A methionine on a helix of the target, a DUF3617 family protein from Nitrospira sp., offered a flexible, nonpolar surface to the last helix of an 88-residue minibinder. All structures and binding effects described here are model predictions, not experimental findings.

Target sequence: MQIYPCYWVFTIVSTLAFFPVSNSLAEEAIQQGQWRTTEEVLEMVNPLLAPEMIEKRKSTPMTVEFCVRSNSLETLLGVGKDKHGLCEGPINIGMGKISIQRTCTTGLGKSIQKIDGTYTPTRVERIREDTTDTPKGKIHMKTKAVIERIGGECKP

Starting binder sequence: SKAKKILLSLRKKLEKKDGFAPAKEVKRYFKKVIKYLKKNPKNDDTLVEIVNSLLEEEDIYSDDPSEDKRISTEPLKEFIEFLIKKLE

Folding the sequences together gives this model.
Amino acid sequence: MQIYPCYWVFTIVSTLAFFPVSNSLAEEAIQQGQWRTTEEVLEMVNPLLAPEMIEKRKSTPMTVEFCVRSNSLETLLGVGKDKHGLCEGPINIGMGKISIQRTCTTGLGKSIQKIDGTYTPTRVERIREDTTDTPKGKIHMKTKAVIERIGGECKP
Amino acid sequence: SKAKKILLSLRKKLEKKDGFAPAKEVKRYFKKVIKYLKKNPKNDDTLVEIVNSLLEEEDIYSDDPSEDKRISTEPLKEFIEFLIKKLE
Repeated sequence: MQIYPCYWVFTIVSTLAFFPVSNSLAEEAIQQGQWRTTEEVLEMVNPLLAPEMIEKRKSTPMTVEFCVRSNSLETLLGVGKDKHGLCEGPINIGMGKISIQRTCTTGLGKSIQKIDGTYTPTRVERIREDTTDTPKGKIHMKTKAVIERIGGECKP
Repeated sequence: SKAKKILLSLRKKLEKKDGFAPAKEVKRYFKKVIKYLKKNPKNDDTLVEIVNSLLEEEDIYSDDPSEDKRISTEPLKEFIEFLIKKLE
């Protein structure tokens, strides 16, 4: 018989904009360990950047390695915290599928975030699209990423 | 310029890495670059925004802190060369 003695502990979250998606207890979508993201730019519009910089960014895949200390896919995807302001919208993660669409109020303007993809406990494949309307014009970024676990222990 | 000297120092440091560099260290260098670019009124604000865009992209795929993230050095070196040429 499982009892929930620490209910109030789950209320200690980011206070500015949290409407966490209610999940089943103990849902573990991904395994902890050392992970790697390889990201490719599919689309990029940025009125603040010179055209040659946009082309360089689009032709240069980026790789990042990092330590995952949570079993939460929301945390890995960076949608469990509001880094730029209040966000509202559905976060649907389950059954190996990711479908996220949120509208965020940021210091730059209204931003629309879409993340679609698939996952296993050790691999995430997702398309992410961010569109922000700013006074200087629309900033748009569409990326494809493979996020995969490459080891059980984090590198030092 | 001091910004260029910082970029040259980072480039030299990246040549000694094993293909990856700590994101925290890279962020520190770029924050210094921004600081000195803002102090010189001749510098184009576009360069500051370009460097900020790189820093924001590094944050896309994980929660803070970024101290244990490592960035592939090859694309980073290409970006550094681009910035150095823009400062010449």

In the starting design, binder F79 and F82 rested on this methionine, M53. The binder's second strand paired with the target strand carrying T63 and E65, and an acidic binder loop lay near basic target residues. Every mutation was made in the binder, and each variant was built on, and compared with, the best design so far.

The first variant, D63F, replaced a loop aspartate that only grazed target G78 and K83. It was predicted to destabilize the complex. No reliable pose emerged, so the cause remained unclear, although a bulky ring may have been a poor fit for this lightly contacting position.

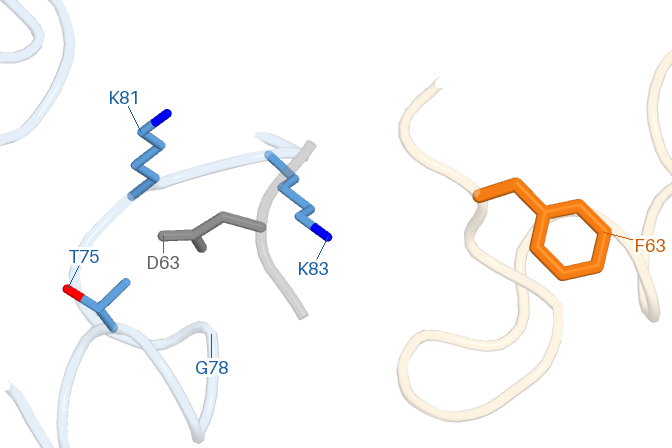
D63F near target T75, G78, K81 and K83, with the old side chain in gray, the new one in orange and target residues in blue. These views use one predicted model apiece and draw its polar contacts as dashes; only those that persist from model to model count as bonds in the text.

D68E lengthened a loop side chain that formed a salt bridge with target R69. This mutation was predicted to diminish binding, and the binder could not be placed with confidence. Since the charge was conserved, the shorter reach or backbone preferences of aspartate may have mattered.

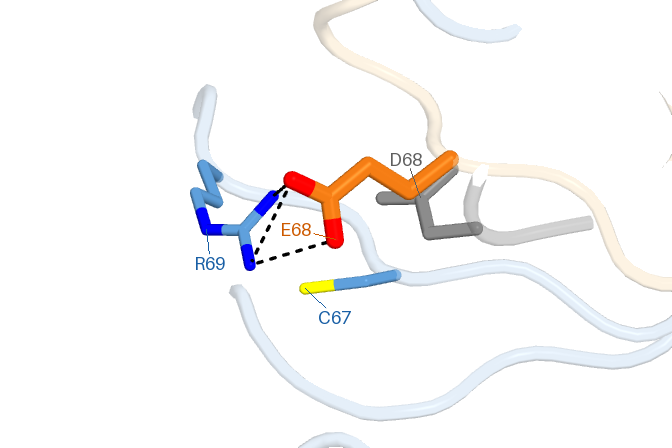
D68E beside target C67 and R69.

In the third helix, I50M changed an isoleucine that lay against target L49. Predicted binding stayed about the same, and the mutation was not kept. The pose shifted, but methionine still touched L49, suggesting that either nonpolar side chain could serve.

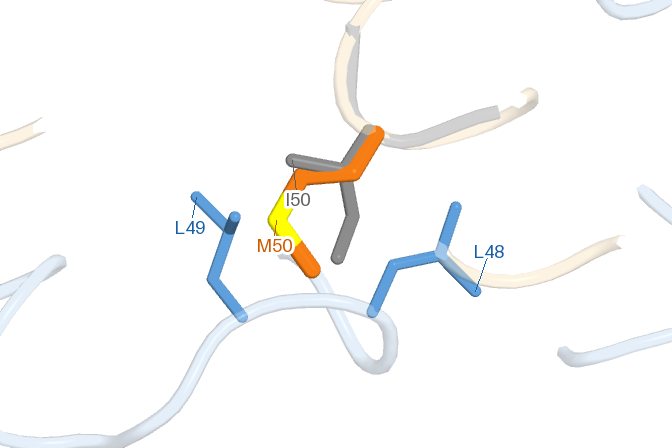
I50M with target L48 and L49.

D59P put proline in place of a loop aspartate whose backbone hydrogen-bonded to target K83. The predicted stability of the complex was essentially unchanged, and aspartate was retained. In a shifted pose, the proline lay against target R128, while binder E57 traded its salt bridge with target R57 for contacts with target T132 and I139. Gains and losses may have cancelled.

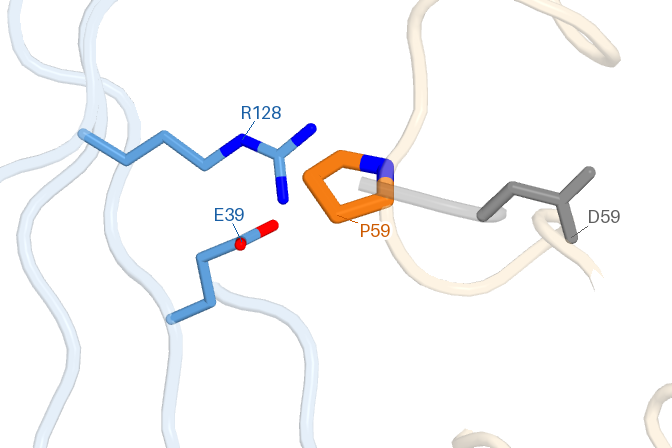
D59P with target E39 and R128.

E78F, in the fourth helix, removed a glutamate that formed a salt bridge with target K56. It was predicted to stabilize the complex and became the best design so far. The pose moved, the phenylalanine settled against target M53 and K56, and binder T46 gained a hydrogen bond to target K136. Covering the methionine and the nonpolar stem of the lysine was probably worth more than an exposed ion pair.

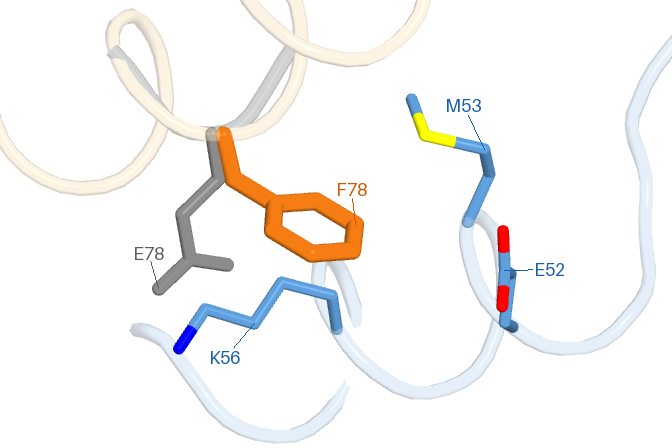
E78F with target E52, M53 and K56.

In the second strand, binder S72 paired with target T63 through the backbone and also hydrogen-bonded to that residue's backbone through its side chain. S72A removed the hydroxyl and was predicted to diminish binding. Alanine preserved the strand pairing and packing but could not make the side-chain bond, which had probably helped secure the strand.

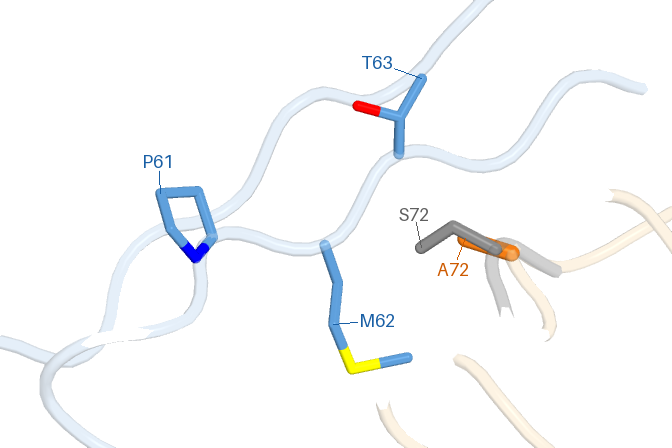
S72A alongside target P61, M62 and T63.

P65Y replaced a loop proline that had no consistent contact with the target. The variant was predicted to boost binding and was carried forward with E78F. Tyrosine lay against target F66, C67, V68, T75 and L76 and hydrogen-bonded to the backbone of L76. Filling this largely nonpolar patch, with a polar anchor as well, apparently outweighed losses elsewhere, including the salt bridge between binder R70 and target E65.

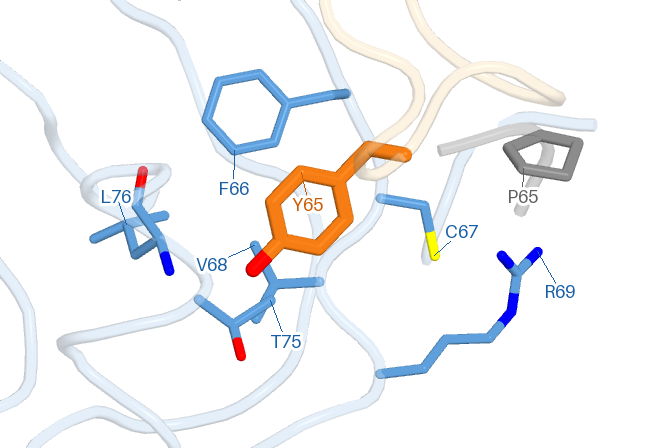
P65Y with target F66, C67, V68, R69, T75 and L76.

The next variant combined E56K/I60L/Y65V/F78L. Binder E56 had touched target L108, I60 had touched target M62, Y65 had occupied the patch around target F66, and F78 had covered target M53 and K56. Together the mutations were predicted to destabilize the complex. V65 and L60 made no lasting contact and the new lysine only brushed the target, whereas L78 still reached M53 and K56 and added target T60. Vacating the tyrosine's patch was a plausible cause, but no mutation was tested alone.

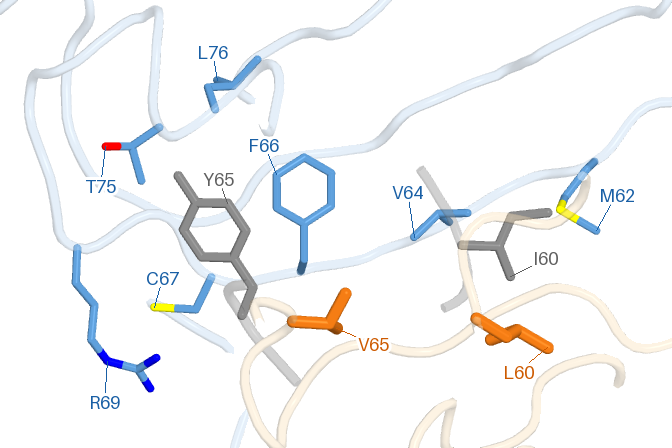
Y65V and I60L with target M62, V64, F66, C67, R69, T75 and L76.

F78K exchanged the ring lying on target M53 and K56 for a positively charged chain. Binding was predicted to diminish sharply. The new lysine lost contact with M53 and hardly reached K56, and binder Y65 lost its contact with target T75. The variant probably paid both for uncovering the methionine and for bringing like charges together.

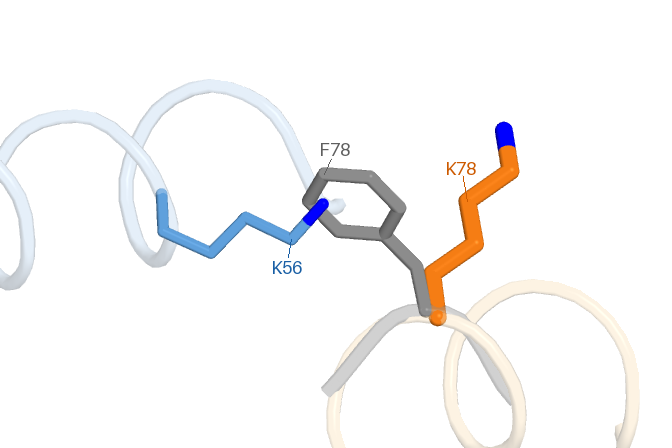
F78K near target K56.

R70E reversed the charge of a strand residue that paired with target E65 through the backbone. This was predicted to destabilize the complex severely. The pairing survived, but binder E58 switched its salt bridge from target R128 to R57. Repulsion between the new glutamate and E65 was a possible cause, though the contacts did not establish it.

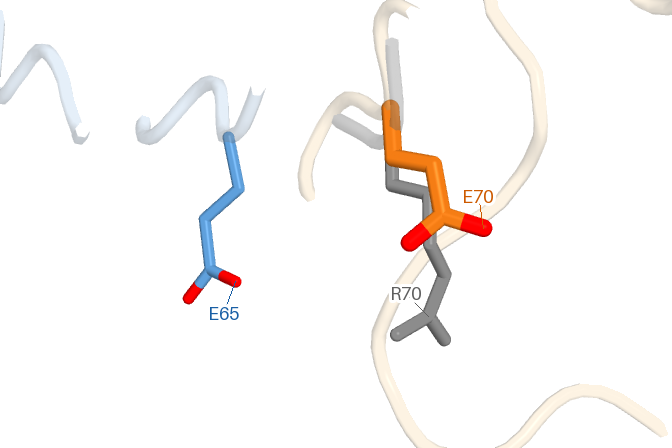
R70E opposite target E65.

In the acidic loop, E58Y replaced a glutamate that formed a salt bridge with target R128. A large drop in binding was predicted. Tyrosine made only glancing contact with target M62, while binder D59 lost its salt bridge with target R126 and binder I60 came away from M62. The glutamate may have held the surrounding loop in position.

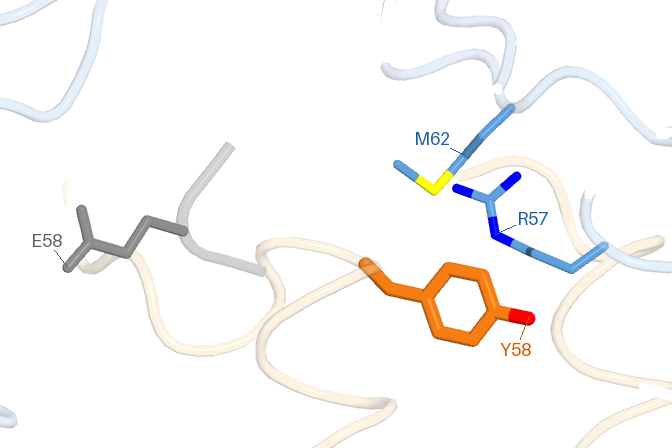
E58Y with target R57 and M62.

E58T substituted a small polar residue for the same partner of target R128. It too was predicted to destabilize the complex greatly. Threonine found no stable contact, and the bridge between binder D59 and target R126 again disappeared. That such different side chains behaved alike pointed to the missing carboxylate, rather than size, as the likely cause.

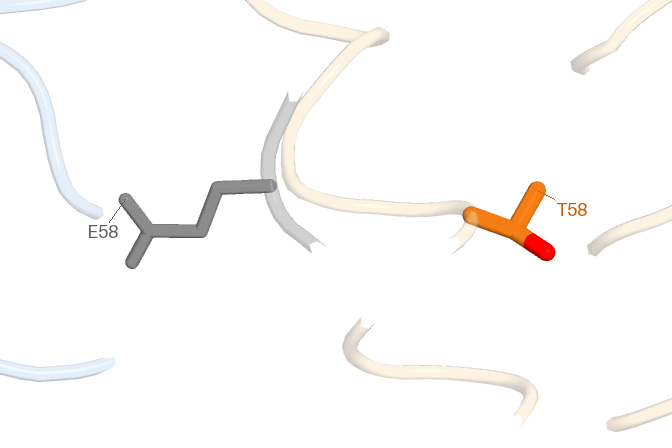
E58T, with no target residue close enough to be drawn.

D64Q neutralized a loop aspartate lying just within reach of target T75 and G78. It had little effect on predicted binding and was not adopted. Glutamine packed against T75, but binder Y65 lost contact with target C67, possibly an even exchange.

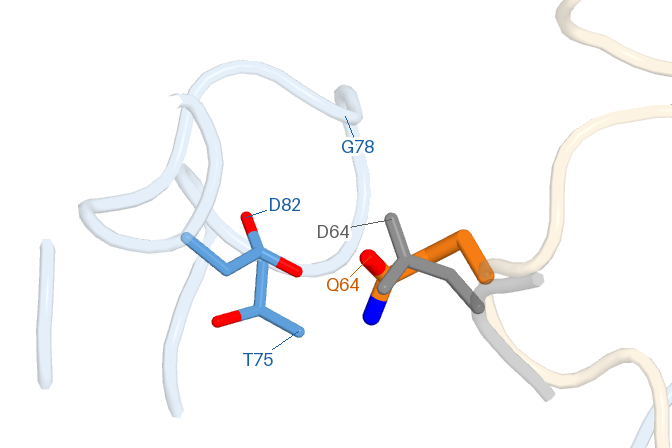
D64Q near target T75, G78 and D82.

T46E/E56Q/P75A/F78M altered the third and fourth helices. Binder T46 had skimmed target K136, E56 had touched target L108, P75 had rested on target T60 and M62, and F78 had lain on target M53 and K56. The combination was predicted to diminish binding. E46 now touched target L48, Q56 added target T106, A75 kept the proline's partners, and M78 kept those of the phenylalanine while adding T60. These contacts did not explain the decline, and no single mutation could be blamed.

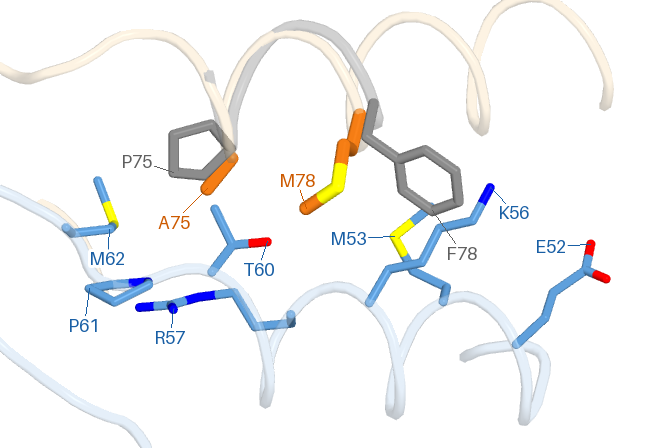
F78M and P75A with target E52, M53, K56, R57, T60, P61 and M62.

F20M/F79D/F82Y/K85R changed the first strand and the fourth helix. Binder F20 had lain on target T63 and E65, F79 and F82 had rested on target M53, and K85 had made no persistent contact. The variant was predicted to stabilize the complex and became the best design so far. M20 and D79 kept their predecessors' partners, R85 remained free, and Y82 spread across target A50, E52 and M53. Binder I50 and L54 also closed onto M53, and binder S53 met target L48. Fuller enclosure of the methionine may have helped, but the mutations could only be credited as a group.

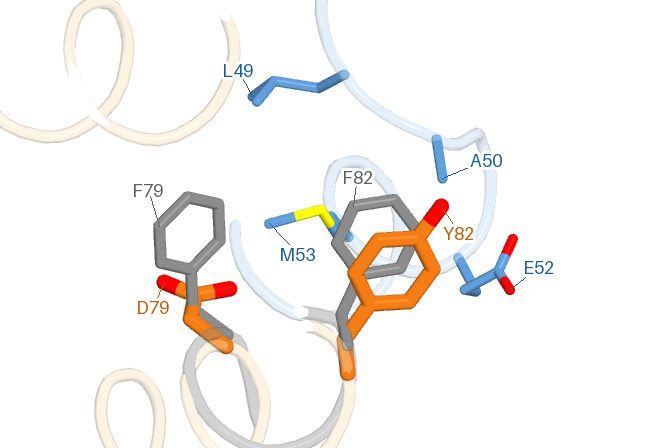
F82Y and F79D with target L49, A50, E52 and M53.

D59P was then applied to this design, in which the aspartate formed salt bridges with target R126 and R128 despite lying near target E39. Here it was predicted to diminish binding greatly. Proline made no sustained contact, and binder E58 lost a salt bridge with target K83. When the same mutation had been neutral, the aspartate had offered only a backbone hydrogen bond, so its value probably depended on engaging the arginines.

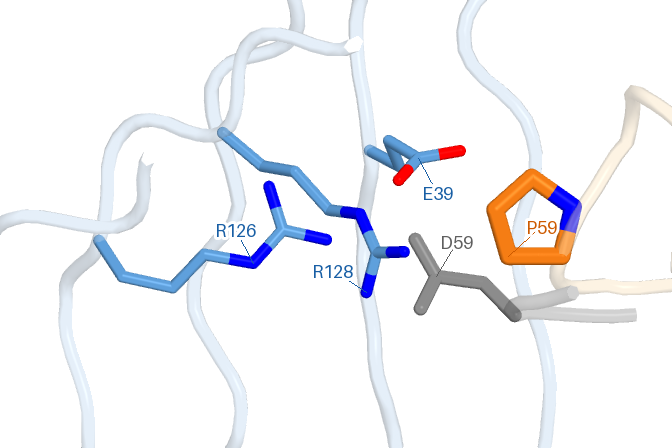
D59P near target E39, R126 and R128.

The best design overall carried F20M/P65Y/E78F/F79D/F82Y/K85R. It was predicted to bind far more strongly than the starting design, and its interface was modelled with confidence.

Final binder sequence: SKAKKILLSLRKKLEKKDGMAPAKEVKRYFKKVIKYLKKNPKNDDTLVEIVNSLLEEEDIYSDDYSEDKRISTEPLKFDIEYLIRKLE

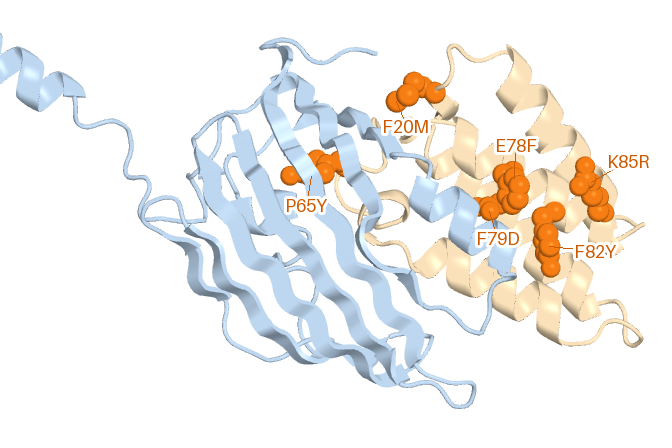
The final complex, with the target in pale blue, the binder in pale orange and side chains that differ from the start as orange spheres.

For this target, the predictions favored aromatic side chains on its nonpolar surfaces. Phenylalanine at binder position 78 covered target M53 and the stem of K56 and outperformed both glutamate and lysine, with binder I50, L54 and Y82 completing the enclosure of M53. Tyrosine at binder position 65 suited the patch formed by target F66, V68, T75 and L76, where it could both pack and hydrogen-bond to the backbone.

Between these surfaces, the predictions favored strand pairing with target T63 and E65, supported by a serine hydroxyl at binder position 72 and by arginine rather than glutamate at 70. They also favored acidic side chains at binder positions 58 and 59, facing target K83, R126 and R128, and aspartate rather than glutamate at 68, beside target R69. Binder positions 50 and 64 tolerated the modest changes tried. The changes to avoid, by these predictions, were a positive charge next to target K56, a negative charge opposite target E65, a bulky ring at binder position 63, and removal of the carboxylates that engaged target R126 and R128.